# Nanobody mutations against a MoaD/ThiS family protein

The target is a MoaD/ThiS family protein from Actinomycetota.

Target sequence: MRTDRQPTVTVETFPPRKGYPAREVPLREGMTLEDLMEILQLPPDTEAVIVNSVYVRPDYRLKNGDQVRVIPFISGG

Starting nanobody, numbered sequentially along the chain: QVQLQESGGGLVQAGGSLRLSCAASGSISSFLLLGWYRQAPGKQRELVAVIVNGYTEYADSVKGRFTISRDNAKNTVYLQMDSLRPEDTAVYYCNAGARGRRGDSYWGQGTQVTVSS

Folding the sequences together gives this model.
């Protein structure tokens, strides 16, 4: 058992986008969604970021295992 | 600023069906996320079904029994609930999320669904 394992979140685009593979991002204590977004290189057409299939406020404190999905702008079908 | 109003809840016997509606005070075509969540007494609010960026997602517990849909002309989101079980008993909430990184979203006040055995 690894008792020193750092908590993480999964970050991915939704739908999946080439050049933006899903990845795990380590959390520091008290890290918020806003903090995470500042360190990510989000696609320039990002329209929203959701956590566990719901909108959260920027000060939402991320938890180990959260699924963060970056939603790009999609024009037309 | 957008107001959401759920309706269609009530008492139903197990195996029955209900259709929930969530009427929005404005156009829902501008929202990126539309969803249904539920909270049973003493439990945390949980996802039931969501439409995000044209994709639908369902909680495992409701797959095959519940269907989320939207009618942009009526500014309404629906949840069709079939084969209801007592464990589906909860207050059901509608949620809508606007485009943007600010995380602006709106919640309805909830509608009670009670499923008796």
């Amino acid at each position: 058992m690894r008792t020193d394992r750092q908590p993480t979140v999964t970050v991915e685009t939704f739908p999946p986008r080439k050049g933006y593979p899903a990845r795990e991002v380590p959390l520091r204590e008290g890290m918020t969604l806003e903090d995470l977004m500042e360190i990510l290189q989000l696609p320039p057409d990002t329209e929203a970021v959701i956590v566990n299939s719901v909108y959260v406020r920027p000060d939402y404190r991320l938890k180990n295992g959260d699924q963060v999905r970056v939603i790009p702008f999609i024009s037309g079908g | 600023q957008v107001q959401l109003q759920e309706s269609g809840g009530g008492l139903v016997q197990a195996g029955g069906s209900l259709r929930l509606s969530c009427a929005a005070s404005g156009s829902i075509s501008s929202f990126l996320l539309l969803g249904w969540y539920r909270q049973a007494p003493g439990k945390q609010r949980e996802l039931v079904a969501v439409i995000v960026n044209g994709y639908t997602e369902y909680a495992d517990s409701v797959k095959g029994r519940f269907t989320i849909s939207r009618d942009n002309a009526k500014n309404t989101v629906y949840l069709q609930m079939d084969s209801l079980r007592p464990e589906d008993t909860a207050v059901y909430y509608c949620n809508a999320g606007a485009r943007g990184r600010r995380g602006d979203s709106y919640w309805g006040q909830g509608t009670q669904v009670t499923v008796s055995s």

All structures and binding outcomes here are computational predictions, and none has been measured.

## A98M

In the binder's CDR3, A98 hydrogen-bonds through its backbone to target Y55. What happens when it becomes methionine?

Predicted affinity is essentially unchanged, and the starting design remains the parent, the design on which the next candidate is built. M98 keeps the backbone bond and adds no contact, so the longer side chain seems to contribute little.

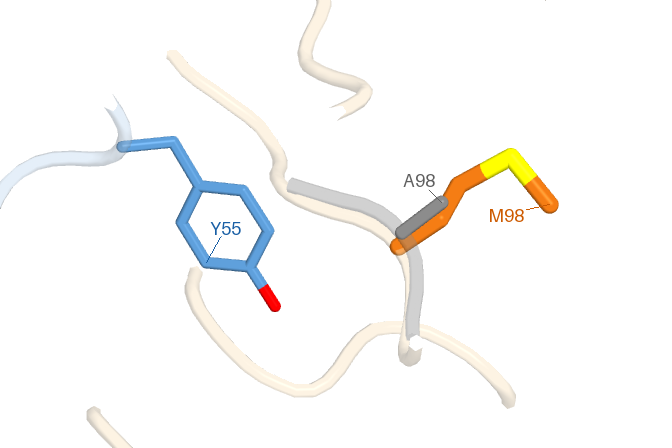
A98M beside target Y55, with the old side chain in gray, the new one in orange and target residues in blue. In every panel, a dashed line is a polar contact in that particular model; the description keeps to bonds found in a majority of the models.

## V52I

Binder V52, in CDR2, rests against target F14 and I71. How does isoleucine, one carbon larger, compare?

Predicted affinity increases, and this candidate becomes the parent. I52 keeps both partners and also touches target I50, probably filling this hydrophobic patch more snugly. Elsewhere, binder R99 gains packing against target E47, while binder L32 leaves target A48.

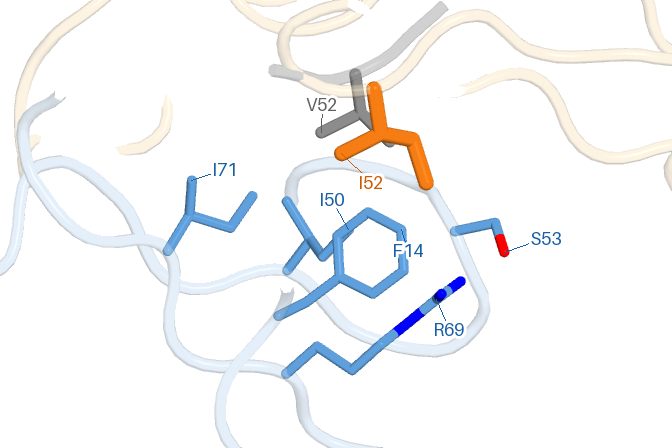
V52I among target F14, I50, S53, R69 and I71.

## L33Q, G97F and G100P

Binder L33, in CDR1, contacts target I50, V54 and Y55. In CDR3, G97 grazes target Y55, and G100 makes a backbone-to-backbone hydrogen bond with target E47. What follows from placing glutamine, phenylalanine and proline at these respective positions?

The combination is computed to be strongly unfavorable and is dropped. No reliable binding arrangement emerges. Glutamine brings polarity to a hydrophobic contact, phenylalanine needs room, and proline restricts the backbone and lacks an amide hydrogen. Any of these could be responsible.

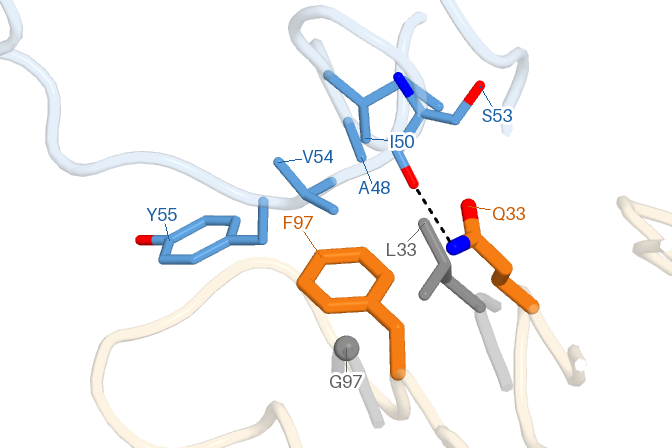
L33Q and G97F with target A48, I50, S53, V54 and Y55.

## L32S

In the parent, CDR1 residue L32 lies against target E47 and Y55. How does a small, polar serine fare there?

Predicted affinity decreases, so leucine stays. S32 hydrogen-bonds to both target residues and still touches E47, but binder W107 loses contact with target V54. The new bonds probably fail to repay the lost nonpolar packing, since polar groups must give up bonds to water to form them.

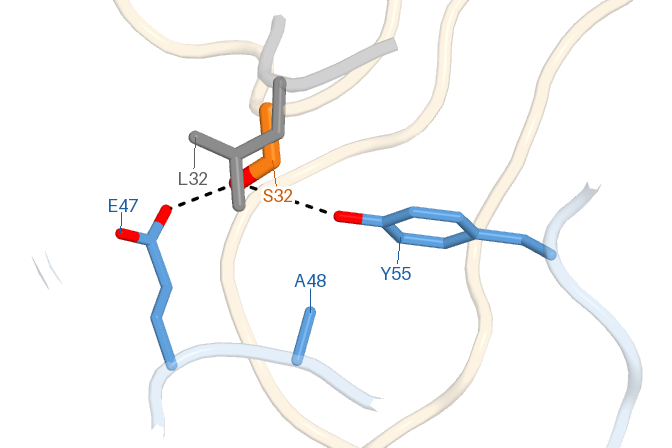
L32S near target E47, A48 and Y55.

## Y55F and R102Y

The binder's own Y55, in CDR2, sits against target F14 and P15, while its R102, in CDR3, only brushes target P58. What if the first becomes phenylalanine and the second tyrosine?

The pair is computed to be favorable, and both mutations enter the parent. F55 keeps the same partners, and Y102 packs against target L33 and P58. Binder G100 gains a backbone hydrogen bond to target Y55, and binder R101 pairs its backbone with those of target E47 and V49, though binder S105 loosens from target Y55.

An aromatic ring at 102 may anchor CDR3 along the target's strand, but this candidate cannot separate the two mutations.

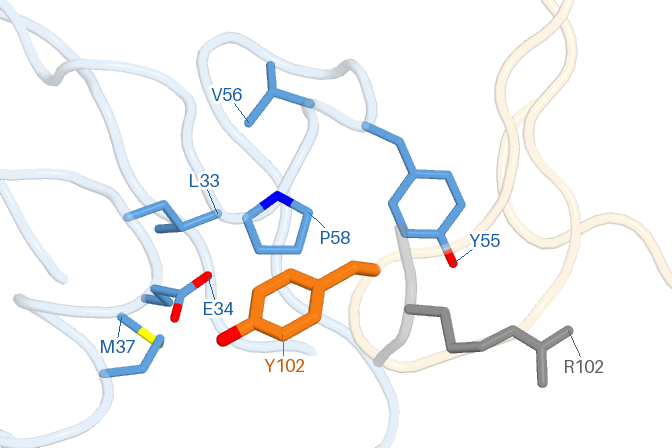
R102Y with target L33, E34, M37, Y55, V56 and P58.

## V50S, I52F and G97Y

Binder V50, in CDR2, and G97 have only glancing contacts, with target S53 and Y55 respectively. Binder I52 nestles against target F14, I50 and I71. What is the effect of serine at 50, phenylalanine at 52 and tyrosine at 97?

Predicted affinity decreases sharply, and the parent stands. The candidate has no dependable placement on the target. Either new ring could crowd the interface, and serine might weaken the nanobody's own packing, but the cause is unresolved.

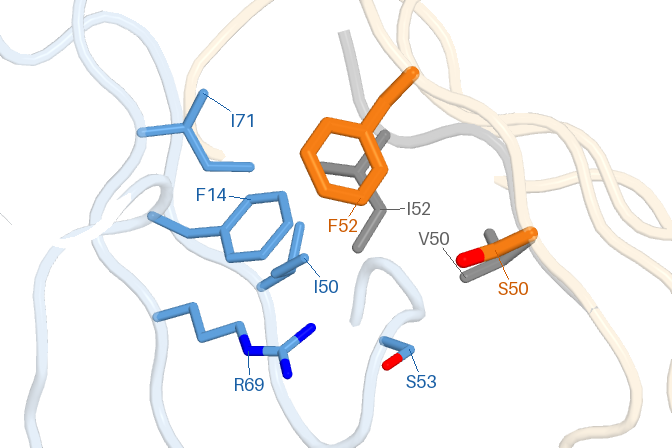
I52F and V50S laid onto the parent's pose, with target F14, I50, S53, R69 and I71.

## N53G

CDR2 residue N53 touches target I71. What does removing its side chain do?

The mutation is computed to be roughly neutral and is not adopted. G53 just skims target I74, and binder L32 loses its contact with target Y55. The asparagine's packing appears to matter little.

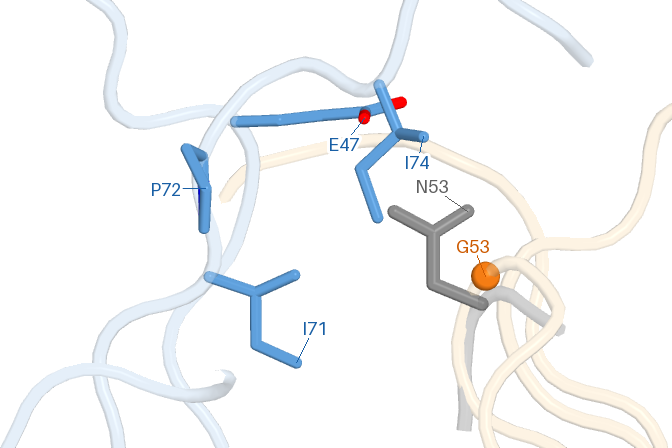
N53G near target E47, I71, P72 and I74.

## G100E

Binder G100 now hydrogen-bonds through its backbone to target Y55. How does glutamate behave in its place?

This mutation is computed to be unfavorable, and glycine is retained. E100 loses the bond and only grazes target E47, A48 and Y55, while binder Y102 comes away from target L33 and P58. A larger, negatively charged side chain near the acidic target E47 plausibly displaces the loop.

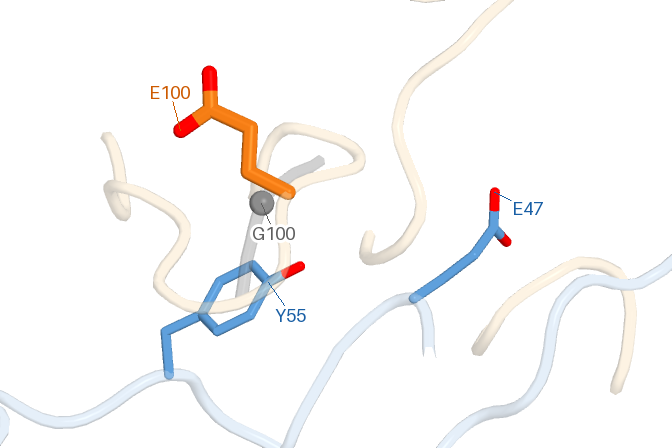
G100E beside target E47 and Y55.

## F55Y, R101H and Y102L

Binder F55 contacts target F14 and P15, binder R101 pairs with the backbone of target E47 and V49, and binder Y102 rests on target L33 and P58. What comes of tyrosine at 55, histidine at 101 and leucine at 102?

A large decrease in predicted affinity rules this candidate out. Binder Y55 keeps its partners, but H101 loses the backbone pairing and L102 finds no stable contact. Binder G100 also loses its bond to target Y55, although S105 regains packing there. The damage seems to lie in CDR3, without being traceable to one mutation.

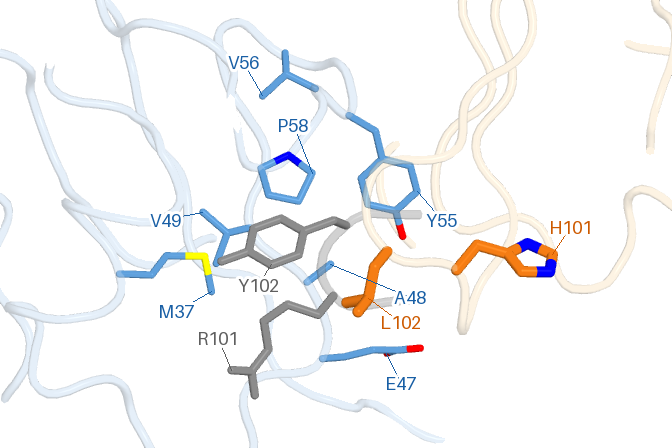
Y102L and R101H with target M37, E47, A48, V49, Y55, V56 and P58.

## R101W

Binder R101 holds target E47 and V49 through backbone hydrogen bonds. What difference does a tryptophan make?

Predicted affinity hardly moves, and the parent is kept. W101 packs against target L42, T46 and E47, and binder Y102 reaches target V49. The backbone bond to V49 survives but the one to E47 does not, so the gains and the loss may cancel.

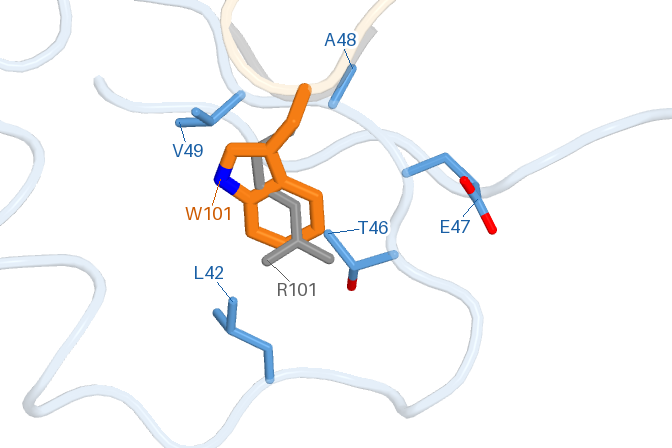
R101W among target L42, T46, E47, A48 and V49.

## L33W

Binder L33 sits among target I50, V54 and Y55. How does the site respond to tryptophan?

With this single mutation, predicted affinity decreases steeply, and it is discarded. No trustworthy complex is predicted. Tryptophan is also hydrophobic, so the likely problem is shape: its broad, rigid rings may not fit the space that leucine occupies.

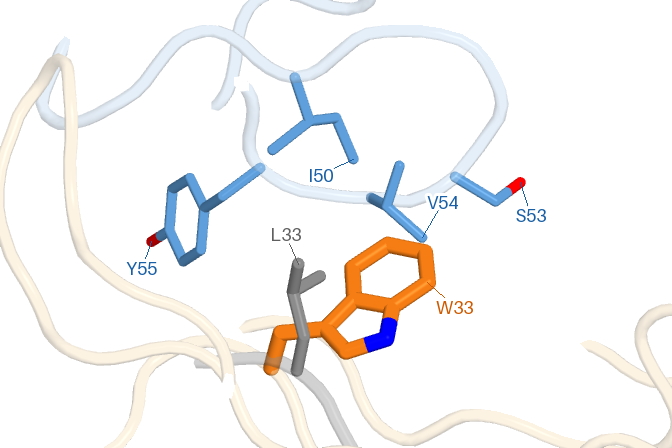
L33W with target I50, S53, V54 and Y55.

## R101L

The parent still has R101, with its backbone bonded to target E47 and V49. How does an uncharged leucine compare?

The computed effect is about neutral, and arginine stays. L101 preserves the pairing and touches target A48, while binder Y102 picks up target E34. Main-chain bonds need no positive charge, which may explain why arginine is replaceable here.

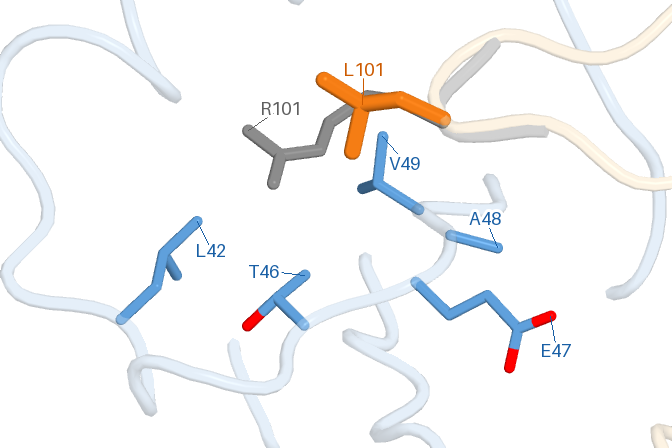
R101L among target L42, T46, E47, A48 and V49.

## L33Y and I52V

Binder L33 contacts target I50, V54 and Y55, and binder I52 contacts target F14, I50 and I71. What happens with tyrosine at 33 and the original valine at 52?

Together they are computed to be highly unfavorable, and neither is kept. The model cannot place this candidate with confidence. Tyrosine is the likelier cause, because the starting design docks with V52 and another large ring, tryptophan, disrupts position 33 by itself.

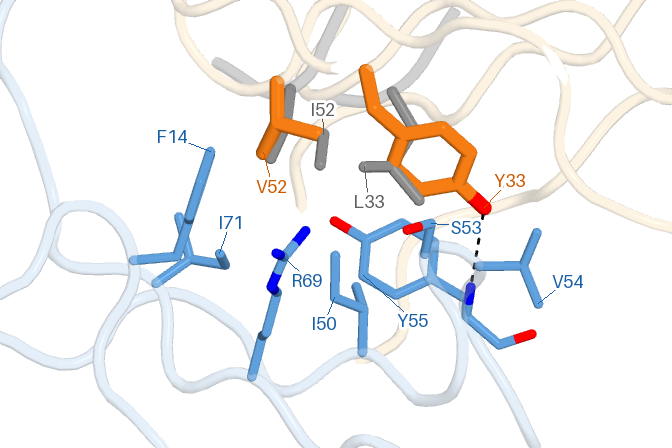
L33Y and I52V with target F14, I50, S53, V54, Y55, R69 and I71.

## I52F

Binder I52 occupies the patch formed by target F14, I50 and I71. What does phenylalanine do here with no accompanying mutation?

Predicted affinity decreases greatly, so isoleucine remains. No convincing bound arrangement is found, suggesting that the patch has room for a branched aliphatic side chain but not a ring. This mutation could by itself account for the earlier result with V50S and G97Y.

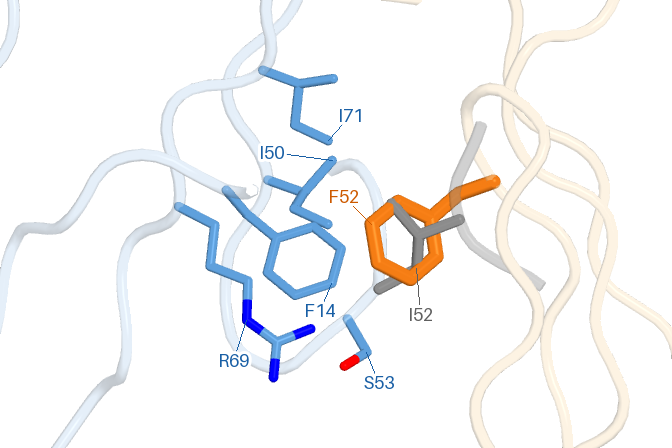
I52F among target F14, I50, S53, R69 and I71.

## I52V, Y102R and G103A

Binder I52 lies against target F14, I50 and I71, binder Y102 covers target L33 and P58, and CDR3 residue G103 lightly touches target Y55. What if 52 and 102 return to valine and arginine while 103 becomes alanine?

The result is a large decrease in predicted affinity, and the parent is unchanged. V52 keeps the same partners and A103 packs on target Y55, but R102 merely skims target E34 and P58. Binder R101 loses its bond to target V49, and binder W107 leaves target V54. This fits an anchoring role for Y102, though the other mutations may contribute.

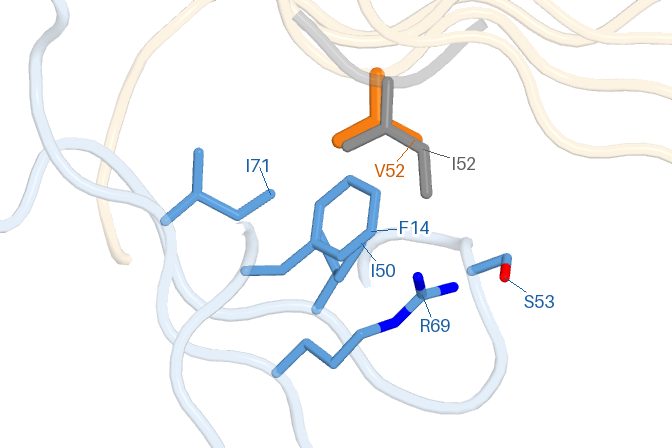
I52V among target F14, I50, S53, R69 and I71.

## G100A, R101Y and S105A

In CDR3, the backbone of G100 bonds to target Y55, that of R101 pairs with target E47 and V49, and S105 sits loosely beside target Y55. How do alanines at 100 and 105 and a tyrosine at 101 perform?

Predicted affinity increases, making this candidate the parent. The backbone bonds at 100 and 101 persist, Y101 packs against target T46 and E47, and A105 settles on target Y55. Binder L33, E57 and Y102 gain contacts with target S53, F14 and V49 respectively, while binder R99 loses its packing on target E47. Adding packing while preserving the backbone pairing may be what helps, though the credit belongs to the set.

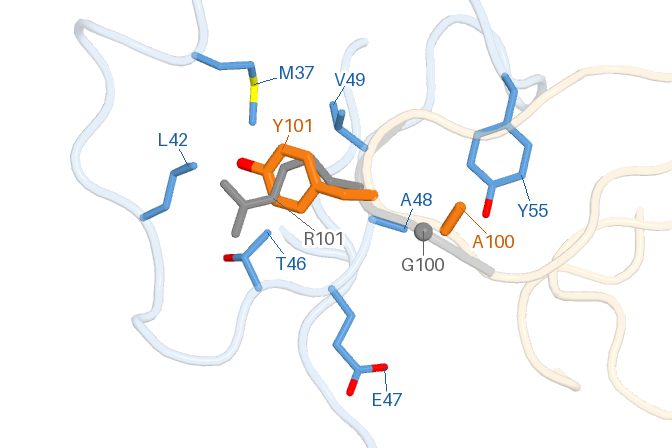
R101Y and G100A with target M37, L42, T46, E47, A48, V49 and Y55.

## A100G and A105S

Binder A100 makes a backbone bond to target Y55, and binder A105 packs on the same residue. What happens when they revert to glycine and serine?

Predicted affinity holds about level, and the parent keeps its alanines. G100 and S105 make the same contacts. Binder L33 leaves target S53, binder Y101 leaves target T46, and binder A98 loses its bond to target Y55, all at little apparent cost. The alanines therefore seem dispensable when Y101 is present.

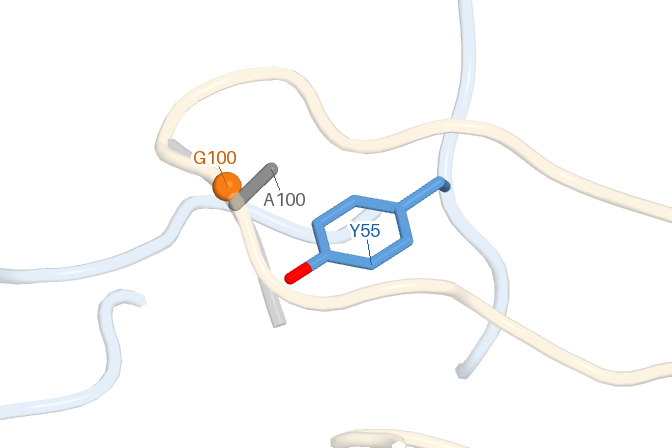
A100G beside target Y55.

## A100G and Y101R

Binder A100 bonds to target Y55, while binder Y101 both packs on target T46 and E47 and pairs with the backbone of E47 and V49. What is the effect of restoring glycine at 100 and arginine at 101?

This pair is computed to be unfavorable and is set aside. The backbone bonds remain, but the packing at 101 disappears, as do the contacts of binder L33 with target S53 and binder Y102 with target V49. Since A100G is tolerated in the preceding candidate, losing the tyrosine is the probable cause.

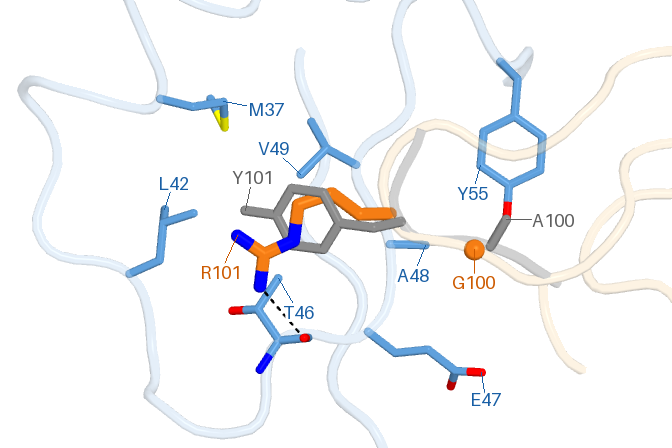
Y101R and A100G with target M37, L42, T46, E47, A48, V49 and Y55.

## N95S, A98I and A105W

In CDR3, N95 rests on target V54, A98 bonds through its backbone to target Y55, and A105 packs against that same tyrosine. How do serine, isoleucine and tryptophan fare at these respective positions?

Predicted affinity decreases drastically, and the parent is retained. The candidate has no well-defined binding mode. Tryptophan may crowd target Y55, or serine may weaken the contact with target V54. Position 98 accepts the longer methionine, so any problem with isoleucine would more likely come from its branching. The three effects cannot be separated.

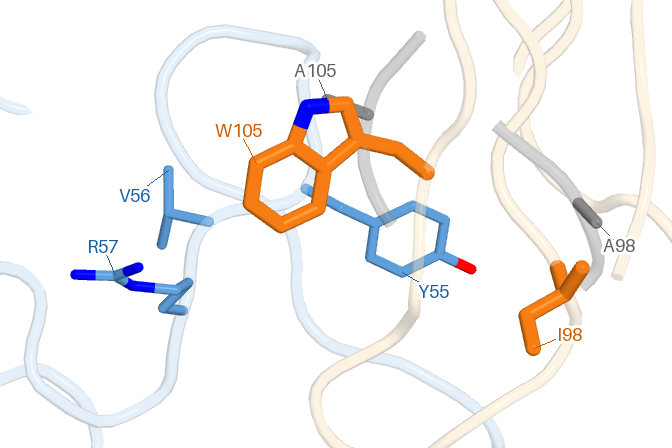
A105W and A98I with target Y55, V56 and R57.

## The resulting design and what the target wants

The best design overall carries V52I, Y55F, G100A, R101Y, R102Y and S105A. Its predicted affinity is far higher than that of the starting nanobody, although the modelled interface is only moderately confident.

Final sequence: QVQLQESGGGLVQAGGSLRLSCAASGSISSFLLLGWYRQAPGKQRELVAVIINGFTEYADSVKGRFTISRDNAKNTVYLQMDSLRPEDTAVYYCNAGARAYYGDAYWGQGTQVTVSS

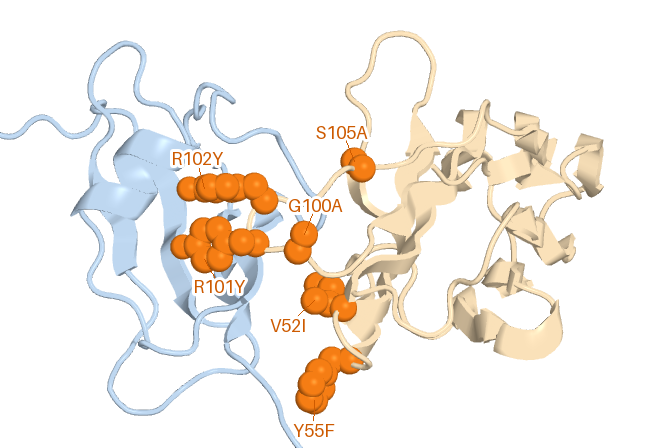
The whole final complex, with the target in pale blue, the binder in pale orange and the side chains that differ from the start as orange spheres.

The predictions favor medium-sized aliphatic side chains around target I50: leucine at binder 33, which also meets target V54 and Y55, and isoleucine at binder 52, which also meets target F14. Leucine is preferred to serine at binder 32. Either aromatic residue tried at binder 55 covers target F14 and P15.

In CDR3, they favor backbone pairing between binder 101 and the target strand at E47 and V49. Tyrosine appears the best side chain tried at 101, while tryptophan and leucine only match arginine. A second tyrosine at 102 reaches target L33, M37, V49 and P58. Small residues suit binder 100 and 105, beside target Y55.

The final model also has salt bridges from binder E57 to target R69 and from binder R99 to target E47, plus framework contacts from Y37 and W107 to target V54. No candidate tests these by mutation.

The predictions argue against large rings at binder 33 or 52, glutamate at 100, and trading the nonpolar packing at 32 for hydrogen bonds. Bulky residues at 97 or 105 and the removal of Y102 also warrant caution, though each is tested only alongside other mutations.